User: What is the target, and where is the site?

Expert: It is a Lactococcus protein containing a polymerase beta nucleotidyltransferase domain. The site is mostly helical, with hydrophobic side chains among lysines and glutamates.

User: The target sequence is: MTVLTVGEIKEKIKPIIEKYGLKEVYLFGSYARGEADENSDVDLAFDYESSMIRGILGQIKLKTELESVLSLPVDLLTLDRVYENGRLENRLVKSFERDRVELVAR

The starting binder, a nanobody, is: QVQLQESGGGLVQPGGSLRLSCAASGRIPSNDLMSWFRQAPGKEREFVAVAVSIGNRTFYADSVQGRFTVSRDDAKNTVYLQMNSLKPEDTAVYYCAIDPFVSLDLEPAYWGQGTQVTVSS

This is the structural model for those sequences.
């Protein structure tokens, strides 16, 4: 199994970002820290409200396409879910903000 | 372009089981999501489960995880929902839907007419 670089992830998901109108996509977790191994999921968060995605089925379609182009498991969250979960424990928000890498070119 | 027919609903006691079926006919998308939604009286329609043709993946609402199983038989263009450990809260009209994978629309493209499931003592 191959561990992708951040640059490879950016390049591979670019068509998906365009297709789904994603304005904000962040890598976080072990891939963002440079600590990924062969068992690591790719942890991604996106801004649902600014995207073209609506509803749970749209999110499932996005996850499916991301896993297909990366050939790796993807753990996909909305930004709202990241910050909502962090209010209870604060650890996810702190690590997310510390580690995140923006994947949308500007 | 696609017609959907649900069956298998009925009255069942708490703890019981039912199996819903939904047969699709017409011009069925080659890559699709076949899903179940439900609507209880006075509530909005909510997602229950989906079977995605690509990768043979399934996803469930938290409220039914571990109790319901969605499956599909592509040769028959049919999606099933096996419902176990039924609770009064599962009482609703159950709808099947089919949605082309490529669609970005808010809602699934095609819906059935629904089948009533009632869980009551």
């Amino acid at each position: 199994m191959t561990v992708l670089t951040v640059g490879e992830i950016k390049e591979k998901i670019k068509p998906i970002i365009e297709k789904y109108g994603l304005k904000e996509v962040y890598l976080f977790g072990s891939y963002a820290r440079g600590e990924a191994d062969e068992n690591s999921d790719v942890d991604l968060a996106f801004d649902y409200e600014s995207s073209m995605i609506r509803g749970i089925l749209g999110q499932i379609k996005l996850k499916t396409e991301l896993e297909s182009v990366l050939s790796l498991p993807v753990d996909l969250l909305t930004l709202d879910r990241v910050y909502e979960n962090g209010r209870l424990e604060n650890r996810l928000v702190k690590s997310f903000e510390r580690d995140r890498v923006e994947l949308v070119a500007r | 372009q696609v017609q959907l027919q649900e069956s298998g609903g009925g009255l069942v006691q708490p703890g019981g089981s039912l199996r819903l079926s939904c047969a699709a006919s017409g011009r069925i998308p080659s890559n699709d999501l076949m899903s179940w939604f439900r609507q209880a009286p006075g509530k909005e329609r909510e997602f229950v489960a989906v079977a995605v043709s690509i990768g043979n993946r399934t996803f469930y609402a938290d409220s039914v995880q571990g109790r319901f199983t969605v499956s599909r038989d592509d040769a028959k263009n049919t999606v099933y929902l096996q419902m176990n450990s039924l609770k009064p809260e599962d009482t609703a009209v159950y709808y099947c839907a089919i949605d082309p994978f490529v669609s970005l629309d808010l809602e699934p493209a095609y819906w059935g007419q629904g089948t009533q499931v009632t869980v009551s003592s």

How do they meet?

Expert: Binder Leu33, Phe37, Phe47 and Val50 gather around target Leu57, while CDR2 and CDR3 reach along that helix. Numbering is sequential along each chain, not by antibody convention. All structures and outcomes here are computed, not measured.

User: For the first trial, do L33Q, R57G and F101Y leave the target bound more firmly?

Expert: No, far less firmly, by prediction. Binder Leu33 and Phe101 originally touch target Lys61, and binder Arg57 forms a salt bridge with target Glu67. The variant cannot be placed reliably, so the start remains the working design.

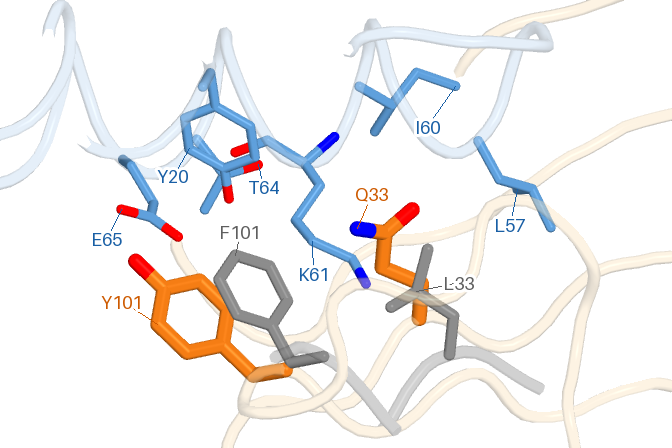
F101Y and L33Q near target Leu57, Lys61 and Thr64, with old side chains gray, new ones orange and target residues blue. Throughout, dashed lines are the polar contacts of just the one model drawn; a bond that most other predictions lack is treated as absent in the text.

User: How would F59L, S103Y and L106Q change engagement?

Expert: They greatly weaken predicted engagement. Binder Phe59 originally rests on target Ile60 and Lys63, binder Ser103 hydrogen-bonds to target Lys61, and binder Leu106 meets target Arg54. No dependable structure emerges to show which swap matters.

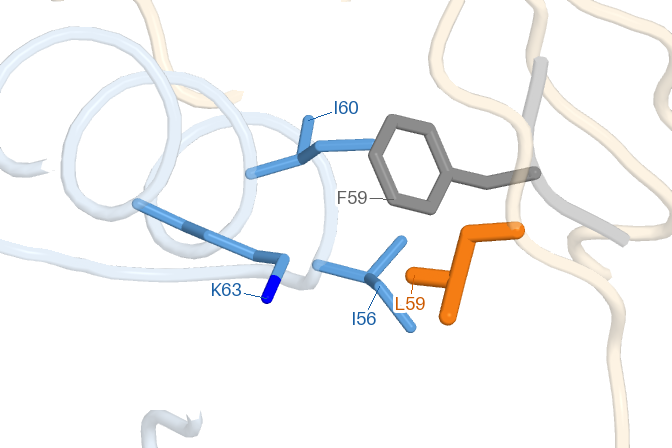
F59L beside target Ile56, Ile60 and Lys63.

User: True or false: D99K, F101I and P108K would cost some binding.

Expert: True, the predicted loss is large. Binder Asp99 pairs with target Lys61, which lysine might repel, while binder Pro108 touches target Leu57, an unlikely partner for a charge. The new contacts are uncertain.

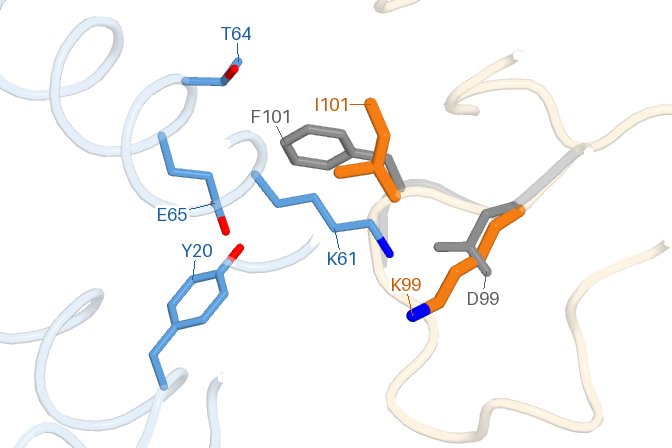
F101I and D99K overlaid on the earlier pose, near target Lys61, Thr64 and Glu65.

User: Rate D99I alone as positive, negative or null for affinity.

Expert: Strongly negative, the prediction says. Isoleucine cannot keep the salt bridge to target Lys61, and no convincing arrangement emerges. This version of the binder may depend on that pairing.

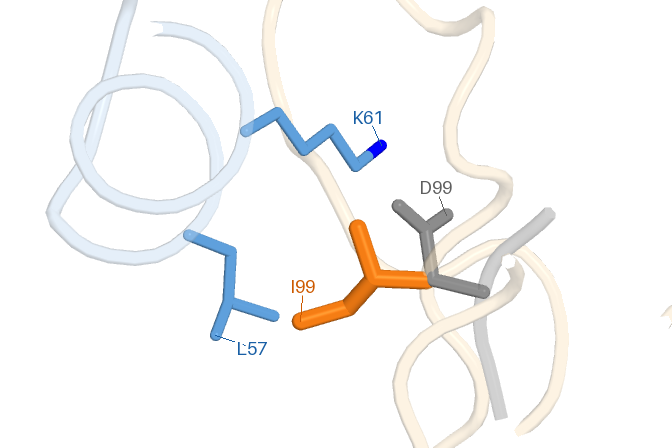
D99I overlaid on the earlier pose, near target Leu57 and Lys61.

User: I'm curious whether F59I, F101I and P108F give a firmer hold.

Expert: No, the modelled hold is far weaker. The binder gives up rings that lie against target Ile60 and Lys61 and adds bulk near target Leu57. That may spoil the fit, though the variant's placement is unresolved.

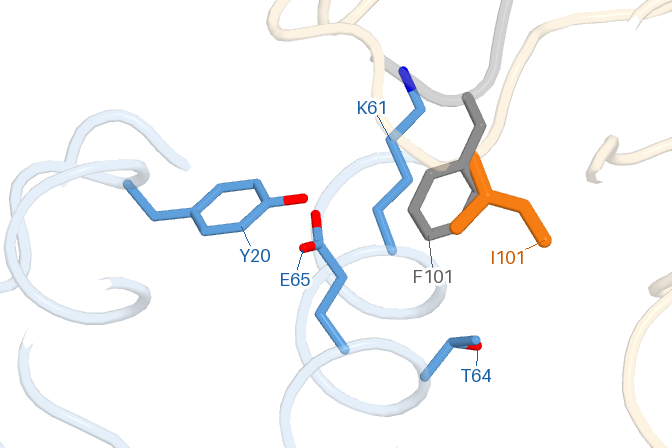
F101I beside target Lys61, Thr64 and Glu65.

User: What does F59R do to engagement?

Expert: It sharply weakens computed engagement, leaving no trustworthy pose. Binder Phe59 covers target Ile60 and Lys63; arginine plausibly suits neither the hydrophobic isoleucine nor the positive lysine.

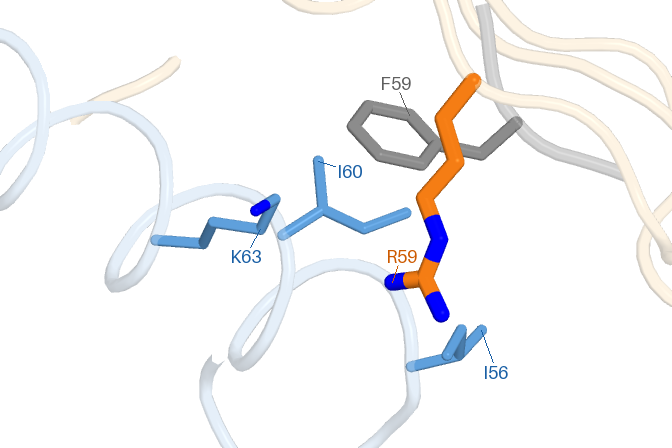
F59R beside target Ile56, Ile60 and Lys63.

User: True or false: G55F, F101L and L106Q would sacrifice binding.

Expert: False; predicted binding improves, and this becomes the working design. Where glycine has no steady contact, binder Phe55 reaches target Thr64, Glu67 and Ser68. Binder Leu101 keeps target Lys61 and Thr64 but loses Glu65, and binder Gln106 still meets target Arg54. Binder Val102 and Leu104 also pick up target Lys19. The added ring may help, but this trial does not isolate it.

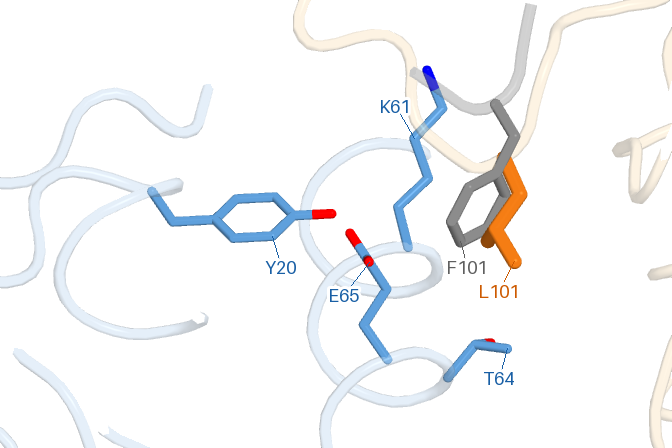
F101L beside target Lys61, Thr64 and Glu65.

User: Is L104Y positive, negative or null for affinity?

Expert: Negative, by a large predicted margin. Binder Leu104 sits against target Lys19 and Tyr20, whereas the tyrosine variant finds no clear placement. The larger ring may not fit this version of the loop.

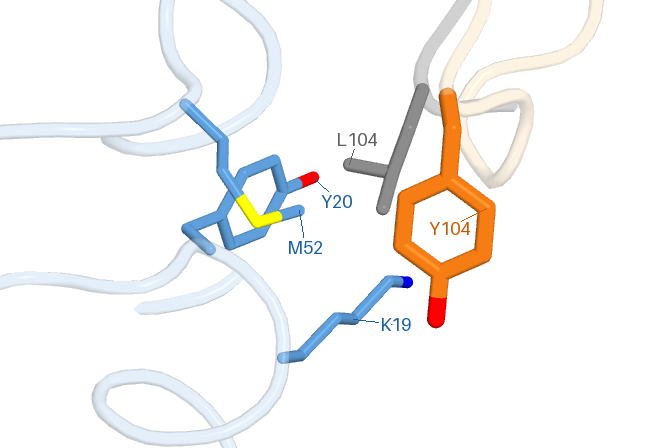
L104Y beside target Lys19, Tyr20 and Met52.

User: Do V52T, P100L and D105E grip the target more firmly than the working design does?

Expert: No, less firmly, as modelled. Binder positions 52 and 100 remain marginal contacts, and Glu105 gains a backbone hydrogen bond to target Lys61. Despite some new packing elsewhere, binder Leu33 leaves target Leu57 and binder Phe55 leaves target Thr64 and Ser68, which may outweigh the gains.

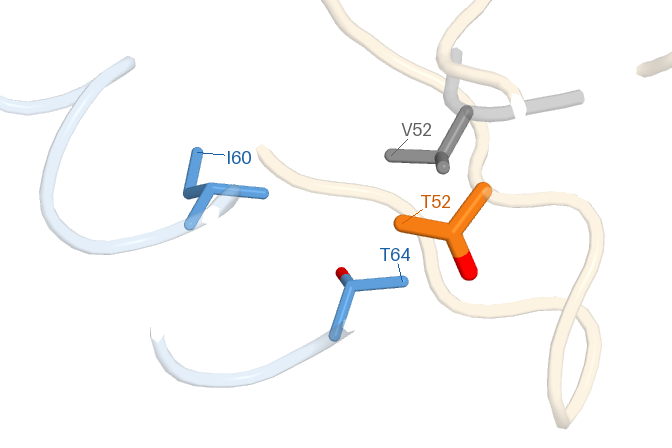
V52T beside target Ile60 and Thr64.

User: How would D99L, L101F and V102R alter engagement?

Expert: Predicted engagement is about unchanged, so they are not kept. Binder Leu99 trades the salt bridge for packing against target Leu57 and Lys61, and binder Phe101 regains target Glu65. Binder Arg102 loses the backbone hydrogen bond to target Lys19, so gains and losses may cancel.

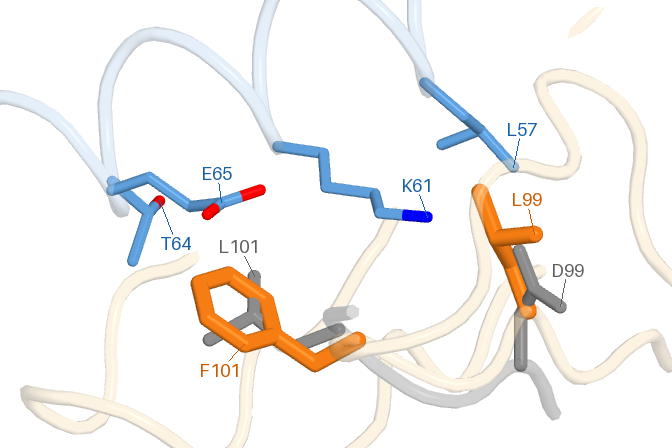
L101F and D99L near target Leu57, Lys61 and Glu65.

User: True or false: L33M, D99I and P100L would reduce binding.

Expert: False; the predicted gain is large, and all three enter the working design. Binder Met33 shifts from target Leu57 to Ile60 while retaining Lys61. Binder Ile99 replaces the salt bridge with packing against target Leu57 and Lys61, and binder position 100 still only grazes that lysine. Lysine's long hydrocarbon stem can accept hydrophobic partners. Since D99I alone fares badly in the starting design, its effect apparently depends on its surroundings.

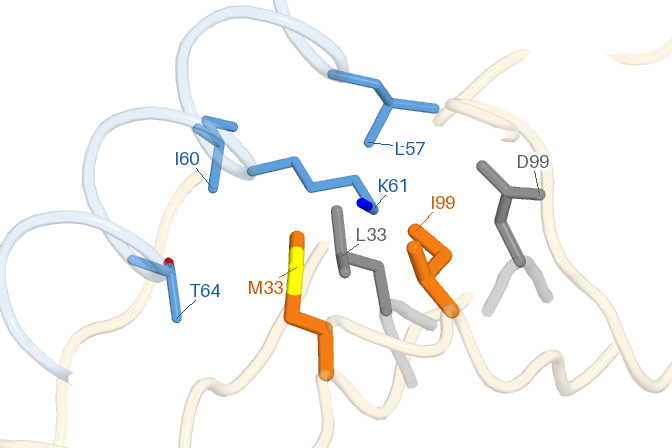
L33M and D99I near target Leu57, Ile60 and Lys61.

User: Rate D105E alone for affinity.

Expert: Null, most likely, on this prediction, and it is not kept. Either acidic side chain only brushes target Lys61, so extra length seems to add little.

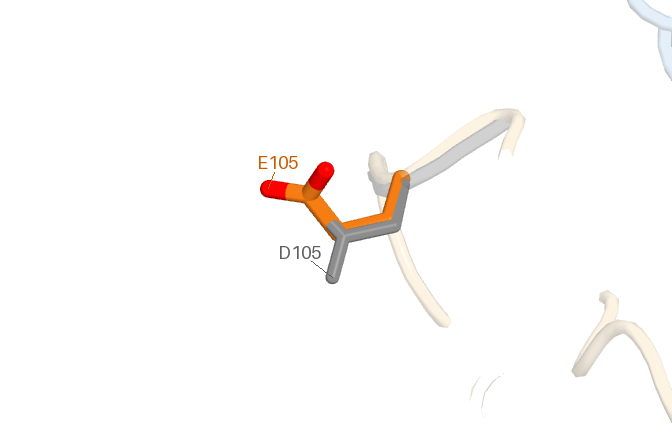
D105E, with no target residue close enough to draw.

User: Would N31T, F55L and Q106N leave the target held more tightly?

Expert: No, a much looser hold is expected. Binder Phe55 now touches target Met1, Glu67, Leu72 and Pro73; leucine keeps only Glu67. Binder Gln106 hydrogen-bonds to the backbones of target Met52 and Arg54; the shorter asparagine keeps only the Arg54 bond. Binder position 31 makes no steady contact either way, so lost reach at the other two is a plausible cause.

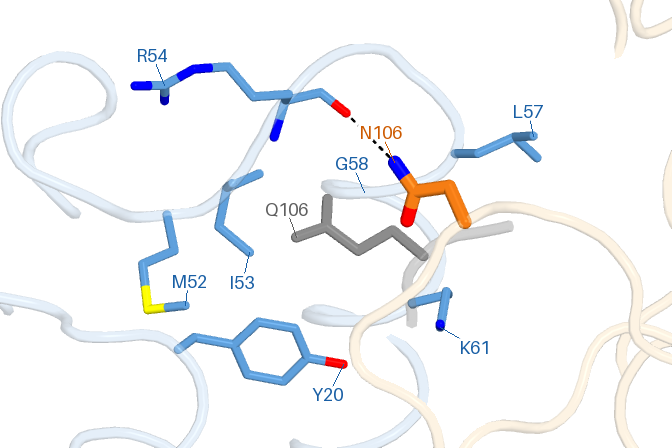
Q106N near target Met52, Arg54 and Leu57.

User: How would F55W, R57I and V102W affect engagement?

Expert: They weaken modelled engagement greatly. Binder Trp55 meets target Glu67 and Ser68 but misses Leu72 and Pro73, and binder Ile57 forfeits the salt bridge to target Glu67. Binder Trp102 adds packing against target Glu65 and Ser68, apparently too little to compensate.

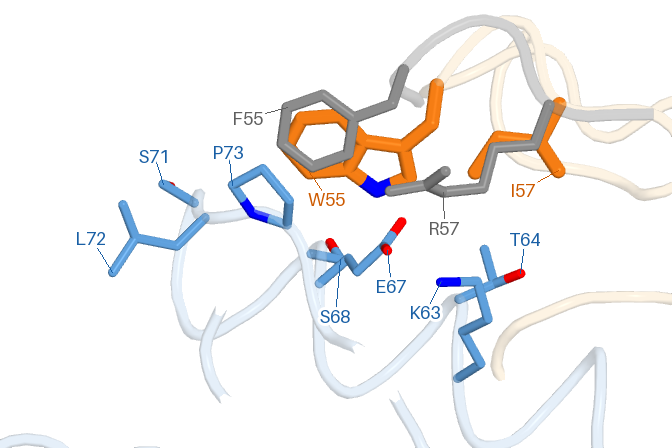
F55W and R57I near target Lys63, Glu67, Leu72 and Pro73.

User: True or false: L104Y would cost the current working design some binding.

Expert: False; it gains predicted binding and is carried forward. Leucine and tyrosine both lie against target Lys19, so the contacts do not explain the gain. The same swap is harmful earlier, suggesting that the changes at binder positions 33, 99 and 100 let the loop accommodate the ring.

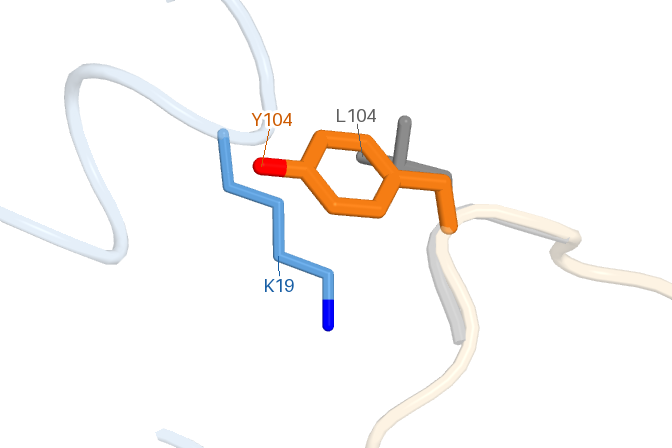
L104Y beside target Lys19.

User: Rate F55Q, F59V and L101E as positive, negative or null.

Expert: Heavily negative for predicted affinity, with no reliable pose. The binder loses rings that cover target Pro73 and Ile60. Binder Leu101 also lies against target Thr64 and Glu65, where an incoming glutamate could be repelled.

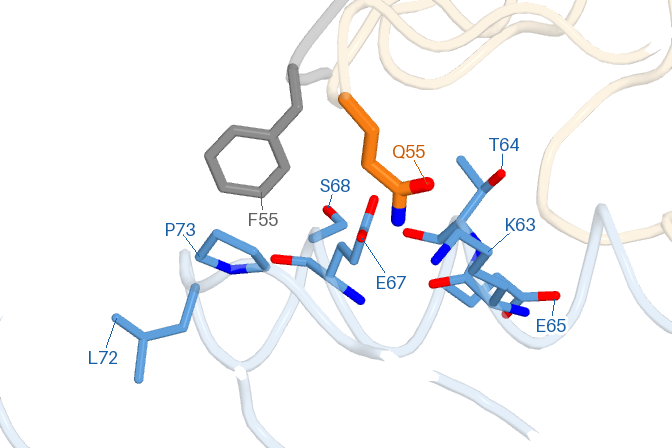
F55Q overlaid on the earlier pose, near target Glu67, Leu72 and Pro73.

User: I wonder whether N31T, N56R and D105E make binding firmer.

Expert: No, it is predicted to be about as firm, so the working design stands. Before and after, binder positions 31 and 56 lack steady contacts, and 105 only skims target Lys61.

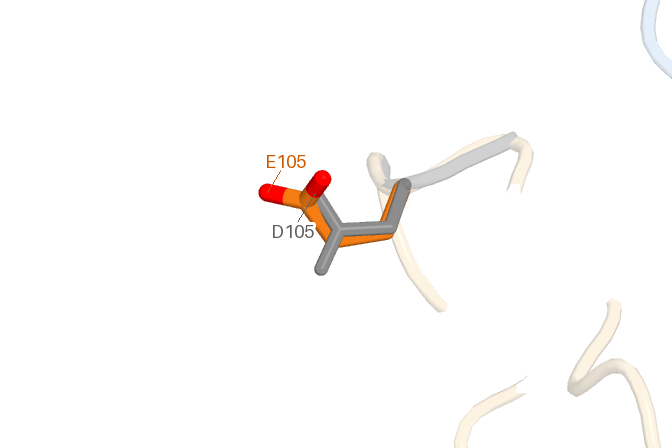
D105E, with no target residue near enough to show.

User: How would F55G change engagement?

Expert: It weakens predicted engagement severely. Glycine loses the ring's contacts with target Glu67, Leu72 and Pro73, and neighboring binder Ile54 and Arg57 lose packing too. This lone swap suggests that Phe55 both covers the target and steadies CDR2.

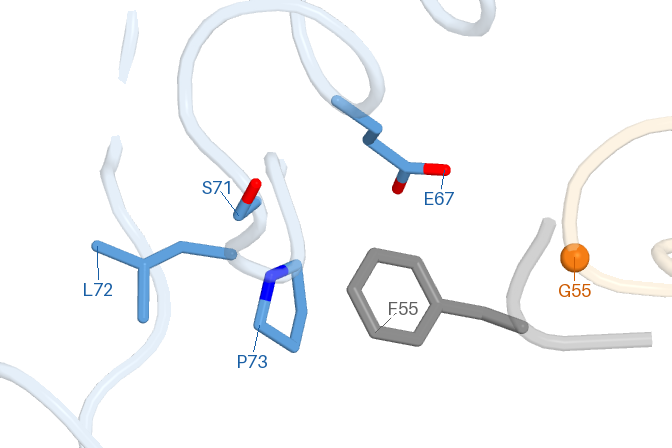
F55G near target Glu67, Leu72 and Pro73.

User: Which design comes out best overall?

Expert: The one carrying L33M, G55F, D99I, P100L, F101L, L104Y and L106Q. It is predicted to bind far better than the start, with a confidently modelled interface.

Its sequence is: QVQLQESGGGLVQPGGSLRLSCAASGRIPSNDMMSWFRQAPGKEREFVAVAVSIFNRTFYADSVQGRFTVSRDDAKNTVYLQMNSLKPEDTAVYYCAIILLVSYDQEPAYWGQGTQVTVSS

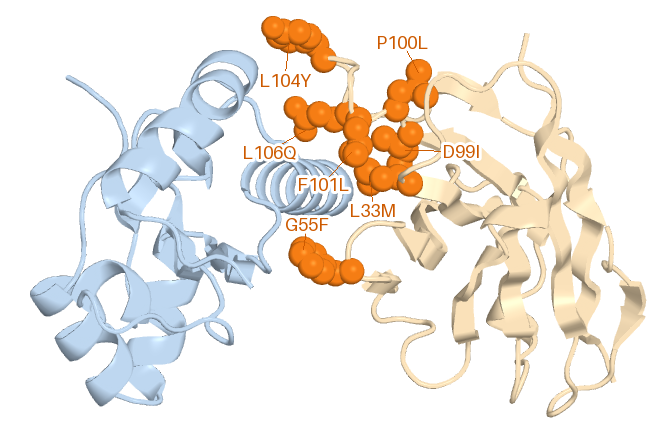
The final complex, with the target pale blue, the binder pale orange and side chains that differ from the start as orange spheres.

User: What does this target want from a binder?

Expert: The predictions favor hydrophobic cover over target Leu57, Ile60 and Lys61, supplied by binder Met33, Phe37, Phe47, Phe59 and Ile99. In CDR2, they favor Phe55 against target Leu72 and Pro73, and binder Arg57 paired with target Glu67. In CDR3, they favor backbone hydrogen bonds from Leu101 and Ser103 to target Lys19 and Lys61, plus a polar residue at binder 106 long enough to reach the backbone of target Met52. Several of these preferences rest only on contacts or grouped swaps.

They argue against removing the binder's ring at 55 or putting arginine at 59, and more tentatively against lysine at 99 or glutamate at 101. Binder Ile99 and Tyr104 are favored only in suitable company, so judge each together with the residues around it.